A minibinder and its variants against a sigma-70 region 2 protein

The starting design is a 93-residue minibinder that rests its first and third helices against a bacterial RNA polymerase sigma-70 region 2 domain-containing protein.

Target sequence: MDEALRKRWLMAEQDQRISEAIEREQGWLRNFIQRRVADQGDAEDILQDVFYELVEAYRMMKPAEQVTAWLFRVTRNRIIECYRGYFGAAI

Starting design: GPEVPEELLTPEAREAFEDAEEVLEEVDAEIEKPNPDYEAAAEKLKKAAKKLAKTGNPSLIFKRLSVKLTLELLGEMGNIPAVQPAIELLENN

A model of the two together, with the target as the first chain:
């Protein structure tokens, strides 16, 4: 099996694991964000940003067993950034 | 962490801020392990939350939010209902 074909198999396997993680965590995570961010447009933007960042980081060969920890850290940080934006806009 | 608010902090508020920052780093490192001990991480963070809640200093608002969100996430990940009193303490103080 040539190296290019092996790399494509590895990336396809990673994409499947990312898709499964998103399906598993999306409903719960959306609810978590919506309960803590009053503007529902902002809440949806945060959720999409979190999954976008997951896809980018995961394709840089992060271990799959750390996906949940990655989601929590990024979600926490994005909610905090949203709140800081609210305070910054008032200035 | 790298920044202390410009506002004058009491020794108690400064200690609570620095303790929370250190504990948050320890918790973040723990949850990245292959087999995290979520309960131990939550216990450390509950202690930091109590110190933060006692200060009431508005300069600590984002540190308090960081601790609160991390407790909430740990409660979900580890199925740890025991984090809830510390979360409520931060919300009410």
């Amino acid at each position: 099996m040539d190296e290019a074909l092996r790399k494509r198999w590895l990336m396809a396997e990673q994409d499947q694991r990312i898709s499964e993680a998103i399906e598993r965590e999306q409903g719960w995570l959306r609810n978590f964000i919506q309960r803590r961010v009053a503007d529902q447009g902002d809440a949806e933007d945060i959720l999409q940003d979190v999954f976008y960042e997951l896809v980018e980081a995961y394709r840089m060969m992060k271990p799959a067993e750390q996906v949940t920890a990655w989601l929590f850290r990024v979600t926490r940080n994005r909610i905090i950034e949203c709140y800081r934006g609210y305070f910054g806009a008032a200035i | 962490g790298p920044e202390v608010p410009e506002e004058l902090l009491t020794p108690e508020a400064r200690e609570a801020f620095e303790d929370a920052e250190e504990v948050l780093e320890e918790v973040d490192a723990e949850i990245e392990k292959p087999n995290p001990d979520y309960e131990a991480a939550a216990e450390k963070l509950k202690k930091a939350a109590k110190k933060l809640a006692k200060t009431g200093n508005p300069s600590l608002i984002f540190k308090r939010l960081s601790v609160k969100l991390t407790l909430e996430l740990l409660g979900e990940m580890g199925n740890i209902p025991a984090v809830q009193p510390a979360i409520e303490l931060l919300e009410n103080n």

Binder helix 3 supplies most of the interface, laying F62, L65, L69, L73 and M77 along a largely hydrophobic surface that runs from target F87 and Y83 to target F72 and W28. Binder D28, E32 and E72 form salt bridges with target R76, R73 and R36, respectively. All structures and effects on binding described here are computed, with none measured. Each mutant carries replacements in the baseline, the best binder so far.

1. The first mutant has I to V at position 31, E to D at position 32 and E to Y at position 72. Binder I31 lies against target A69 and R73, E32 pairs with target R73, and E72 meets target F32 and R36. Predicted binding is far weaker, and the model cannot place the mutant reliably. Shortening two side chains and removing a charge may all contribute.

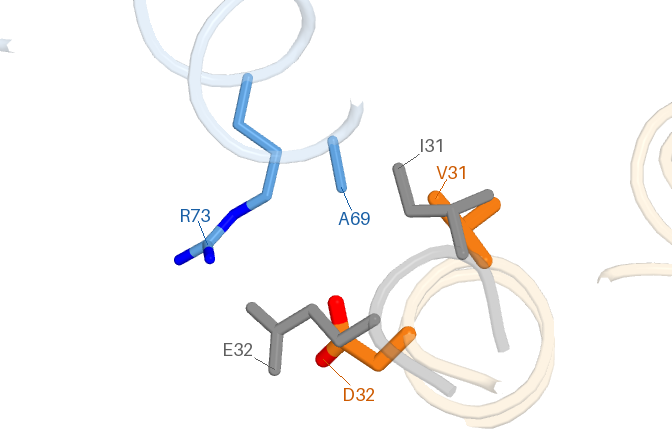
Replacements I to V at position 31 and E to D at position 32 are overlaid on the baseline pose near target A69 and R73, with old side chains gray, new ones orange and target residues blue. In every panel, a dashed line is a polar contact in that particular model; the description keeps to bonds found in a majority of the models.

2. Next come F to M at position 62 and M to Y at position 77. Binder F62 sits among target Y83, R84 and F87, while M77 touches target T68 and F72. The mutant scores far below the baseline. With no dependable pose, a lost ring at one end of the helix cannot be distinguished from possible crowding at the other.

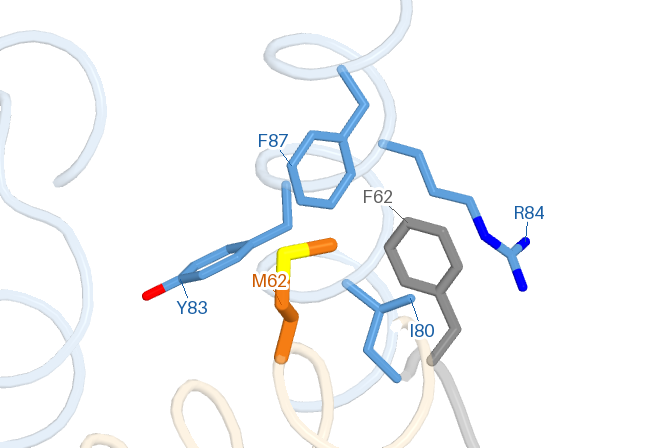
F to M at position 62 is overlaid on the baseline pose beside target I80, Y83, R84 and F87.

3. This mutant combines E to W at position 3, a loop site without steady target contact, and L to M at position 69, where leucine touches target F32, R76, I79 and I80. The modelled interface improves, and the mutant becomes the baseline. W3 reaches target F87, M69 adds target R36 and F72, and binder E32 gains target A69 and W70, though a few other contacts lapse. Either new side chain could help by burying more surface.

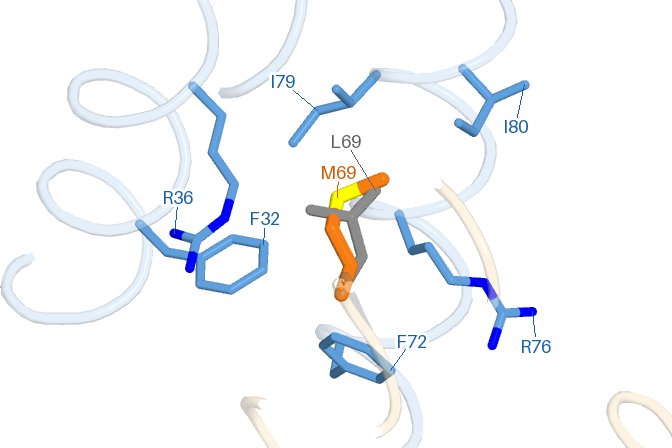
L to M at position 69 is shown with target F32, R36, F72, R76, I79 and I80.

4. The replacements are I to L at position 31, F to S at position 62 and M to L at position 69. I31 touches target A69, F62 covers target I80, Y83, R84 and F87, and M69 occupies the middle of the interface. The mutant is inferior by the score. L31 moves to target F72, S62 only hydrogen-bonds to target R84, and L69 loses target F32, R36 and F72. Losing the broad aromatic contact is a plausible cause, though it is not isolated.

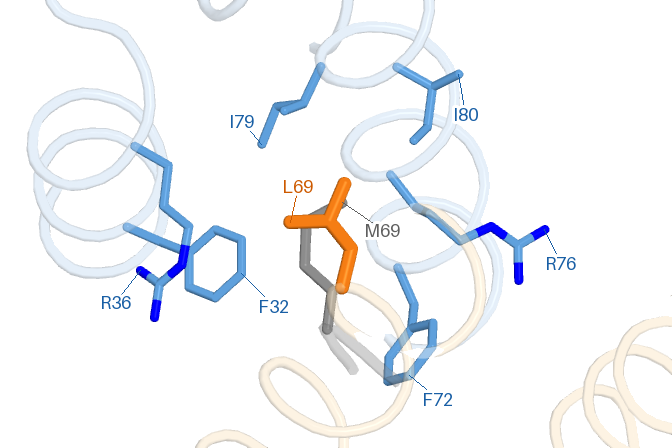
M to L at position 69 appears among target F32, R36, F72, R76, I79 and I80.

5. F to Y at position 62 accompanies M to I at position 69, changing the ring beside target I80 and Y83 and the chain that reaches target R36 and F72. This mutant is expected to be a weaker binder. Y62 loses target I80, and I69 loses target R36 and F72. The added hydroxyl or the branching of isoleucine may fit less comfortably.

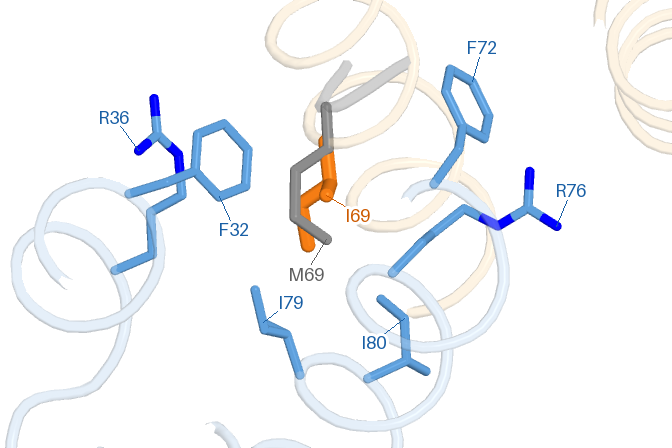
M to I at position 69 is drawn with target F32, R36, F72, R76, I79 and I80.

6. Here the replacements are E to N at position 32, L to V at position 65 and S to M at position 66. E32 engages target A69, W70 and R73, L65 touches target Y83, and S66 grazes target R76 and I80. The modelled interface deteriorates sharply. N32 loses the salt bridge and keeps only glancing contacts, while V65 adds target I80 and M66 presses against target R76 and I80. Bulk beside that arginine may be unwelcome, but the contacts do not settle the cause.

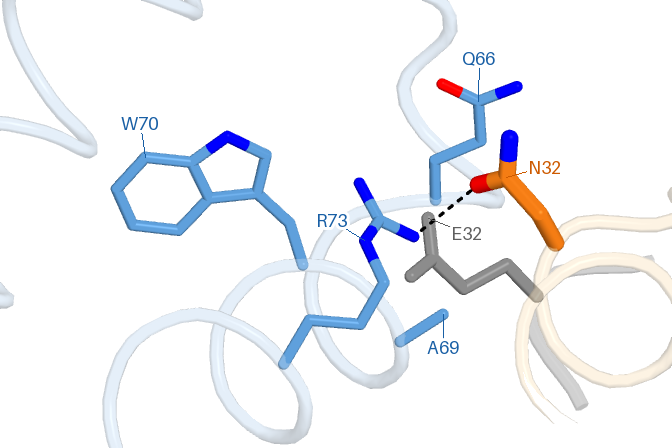
E to N at position 32 is shown near target Q66, A69, W70 and R73.

7. K to Q at position 33 alters a loop residue that brushes target Q66, and F to E at position 62 alters the ring lying on target I80, Y83, R84 and F87. Predicted binding is much weaker. Q33 keeps the same light contact, while E62 forms a salt bridge with target R84 and loses the other partners. An ion pair seems a poor substitute for covering this hydrophobic patch.

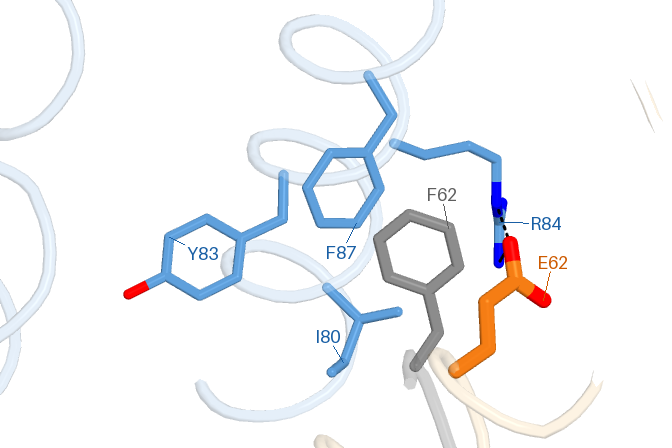
F to E at position 62 appears beside target I80, Y83, R84 and F87.

8. This mutant carries F to Y at position 62, S to D at position 66 and M to L at position 69. All three old residues border target I80, serine only lightly. It scores below the baseline. The binder shifts, leaving Y62 on target R84 and F87, D66 skimming target I80, and L69 on target R76, I79 and I80. Extra polarity near a nonpolar surface may explain the shift.

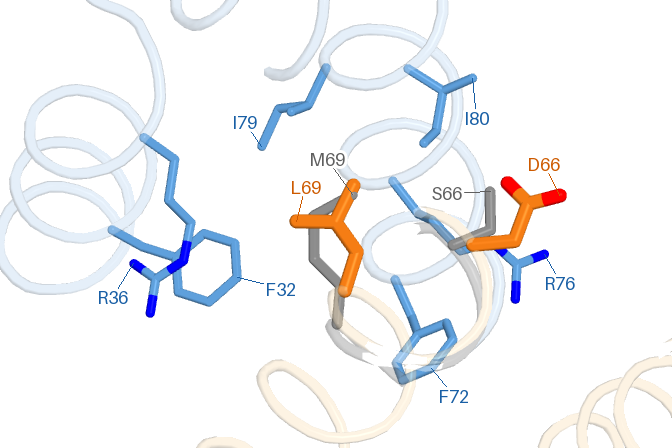
M to L at position 69 and S to D at position 66 are shown with target F32, R36, F72, R76, I79 and I80.

9. E to D at position 32 comes with P to L at position 34. E32 contacts target A69, W70 and R73, and the loop residue P34 rests on target E65. The modelled interface deteriorates. D32 retains only the salt bridge to target R73, and L34 just brushes target Q66. Keeping that charge pair is evidently not enough, and removing proline may also loosen the loop.

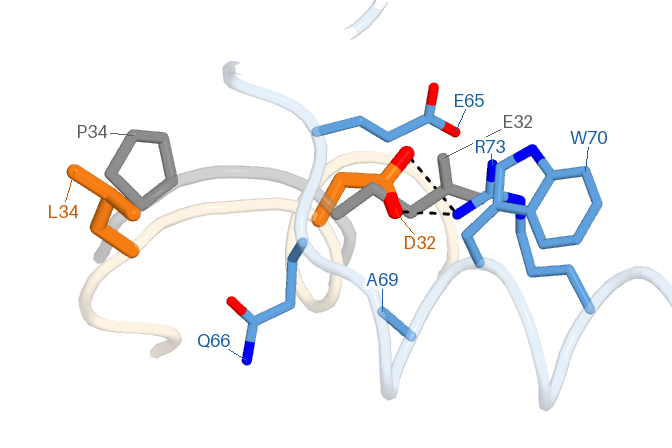
E to D at position 32 and P to L at position 34 appear near target E65, Q66, A69, W70 and R73.

10. The next mutant has P to K at position 34, F to G at position 62 and M to Y at position 69. The old residues touch target E65, the patch around target Y83 and the surface around target I79, respectively. It is expected to be a far weaker binder, and no trustworthy pose emerges. Glycine removes the ring and can destabilize a helix, while tyrosine may crowd the center.

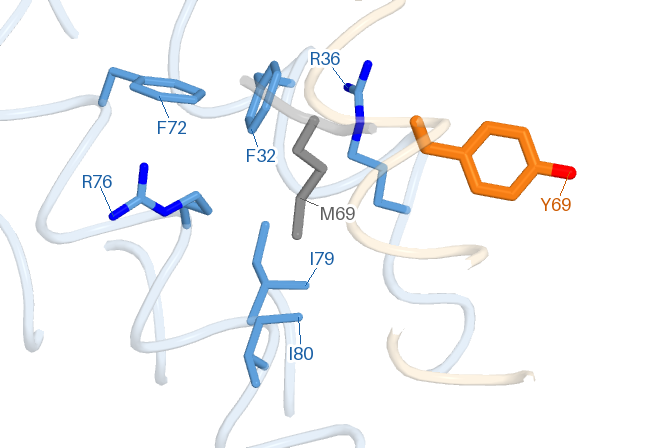
M to Y at position 69 is overlaid on the baseline pose among target F32, R36, F72, R76, I79 and I80.

11. The sole replacement is F to W at position 62, where phenylalanine meets target I80, Y83, R84 and F87. The mutant is inferior by the score. Tryptophan keeps the same partners, and binder W3 leaves target F87. These contacts do not clearly explain the result, but the site may suit the smaller ring better.

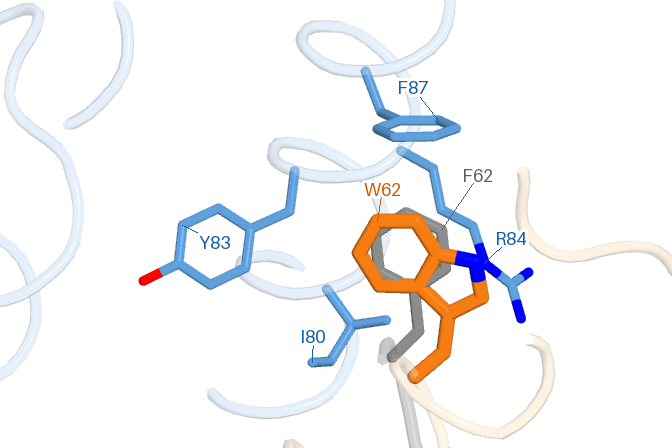
F to W at position 62 is drawn with target I80, Y83, R84 and F87.

12. L to Y at position 73 changes a helix 3 residue that rests on target F72. Predicted binding is stronger, and Y73 joins W3 and M69 in the baseline. Tyrosine keeps target F72, adds target T68 and hydrogen-bonds to the backbone of target A69. Binder I31 also gains target F72, while W3 loses target F87. The longer aromatic side chain probably fills this end of the site better.

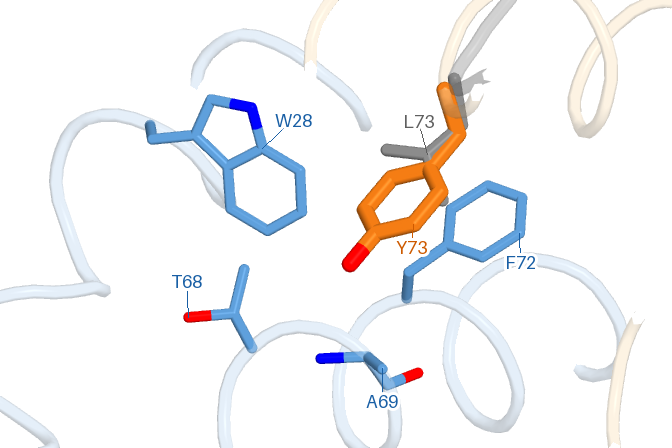
L to Y at position 73 is shown with target W28, T68, A69 and F72.

13. L to V at position 65 shortens a side chain that touches target Y83. The mutant scores about level with the baseline, which stays. V65 contacts both target I80 and Y83, so a smaller aliphatic residue seems adequate. This suggests that valine is not the main problem in mutant 6.

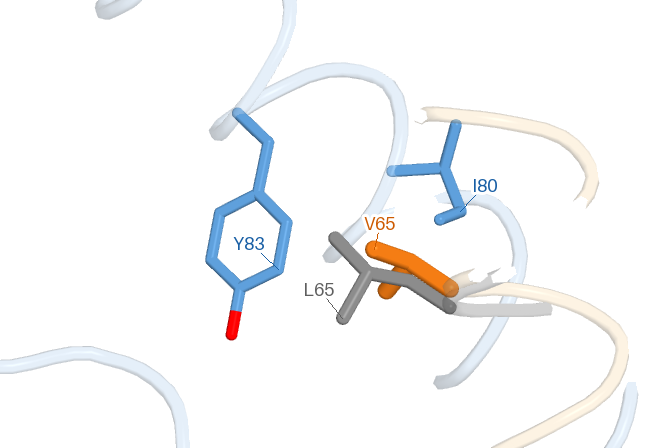
L to V at position 65 appears beside target I80 and Y83.

14. E to L at position 32 is paired with K to T at position 33. E32 lies against target A69 and W70 and pairs with target R73, while K33 grazes target Q66. Predicted binding is essentially unchanged, and neither replacement is kept. L32 holds target A69 and W70, and T33 still brushes target Q66. The salt bridge therefore looks dispensable.

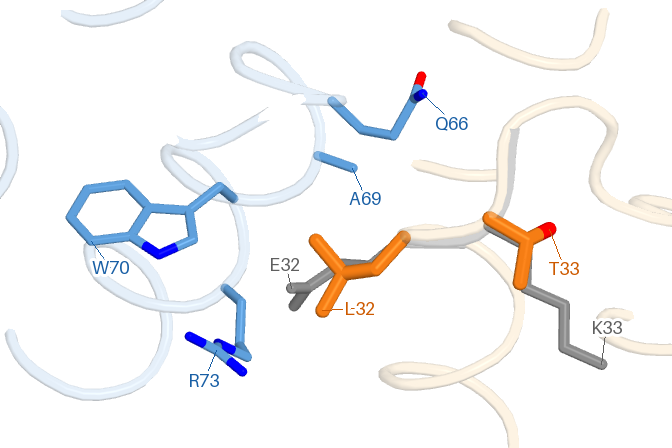
E to L at position 32 and K to T at position 33 are drawn near target Q66, A69, W70 and R73.

15. This mutant has L to I at position 65, beside target Y83, and E to D at position 72, which pairs with target R36. The modelled interface is about as good as before, and the baseline stands. I65 adds target I80, and D72 preserves the salt bridge. Both sites appear to tolerate a new shape with the same chemistry.

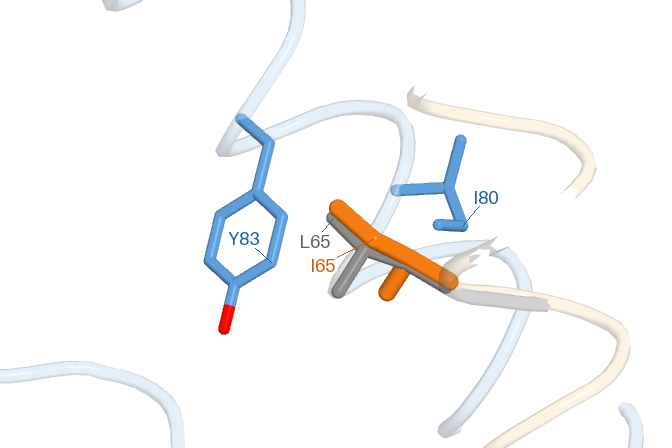
L to I at position 65 is shown with target I80 and Y83.

16. The replacements are W to E at position 3, E to S at position 32 and M to L at position 69. W3 now has no lasting target contact, E32 engages target A69, W70 and R73, and M69 meets target F32, R36, R76, I79 and I80. The mutant is superior by the score, and all three replacements carry forward. E3 has no steady partner, S32 only skims the target, and L69 keeps all but target I80, which binder L65 picks up. Binder E76 gains a salt bridge to target R36, while Y73 loses its hydrogen bond. Helix 3 may be settling more favorably, but no single replacement can take the credit.

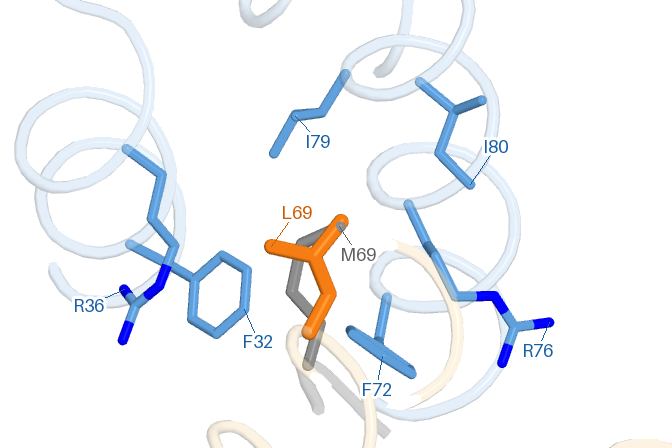
M to L at position 69 is shown among target F32, R36, F72, R76, I79 and I80.

17. M to Q at position 77 alters a residue that now only grazes target T68. Predicted binding stays about the same, and methionine remains. Q77 makes the same faint contact, suggesting that this edge position does not need a hydrophobic side chain.

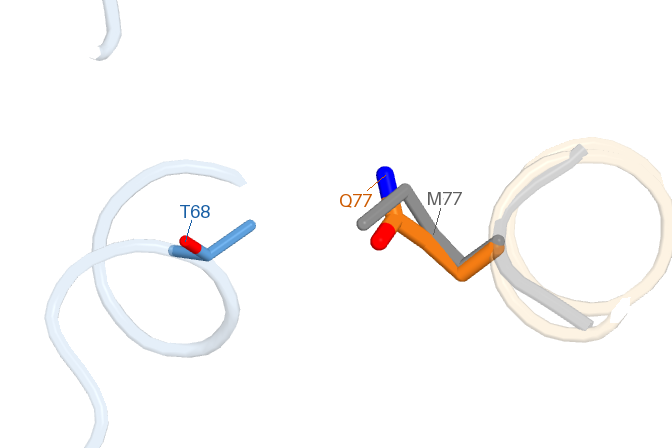
M to Q at position 77 appears next to target T68.

18. S to E at position 32 comes with T to I at position 70. S32 lightly touches target Q66, A69 and R73, while T70 rests on target F72 and hydrogen-bonds to target R76. The mutant scores far below the baseline and has no reliable placement. Since earlier baselines accommodate E32, the likelier cause is isoleucine, which adds bulk and lacks a hydroxyl for the arginine.

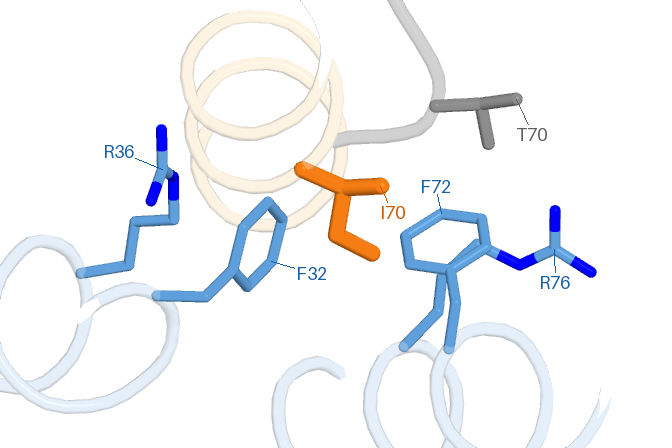
T to I at position 70 is overlaid on the baseline pose near target F32, R36, F72 and R76.

The best design overall is mutant 16, which scores far above the start and has a confidently predicted interface. Its net replacements are E to S at position 32 and L to Y at position 73.

Final design: GPEVPEELLTPEAREAFEDAEEVLEEVDAEISKPNPDYEAAAEKLKKAAKKLAKTGNPSLIFKRLSVKLTLEYLGEMGNIPAVQPAIELLENN

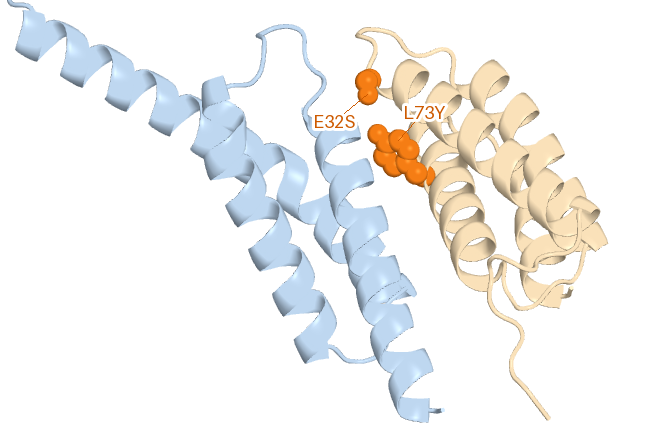
The final complex shows the target in pale blue and the binder in pale orange, with the side chains that differ from the start as orange spheres.

For this target, the predictions favor a hydrophobic helical face with polar partners for the surrounding arginines. Binder position 62 does best with phenylalanine against target I80, Y83, R84 and F87. Every mutant that replaces it scores lower, though only tryptophan is tested alone. Position 73 favors tyrosine over leucine near target W28, T68 and F72, the only gain traced to a single replacement. Between them, position 69 accepts leucine or methionine, and position 65 accepts leucine, valine or isoleucine. From helix 1, I31 covers target A69 and F72.

On the polar side, the best model pairs binder D28 and T70 with target R76, binder E72 with target R36, and binder E76 with target R35 and R36. Aspartate also serves at position 72, and position 32 needs no charge. The predictions argue against small, charged or oversized residues at position 62. Less certainly, because the evidence comes from combined replacements, they also disfavor losing the hydroxyl at position 70, adding bulk or charge at position 66, removing proline at position 34, and placing tyrosine at positions 69, 72 or 77.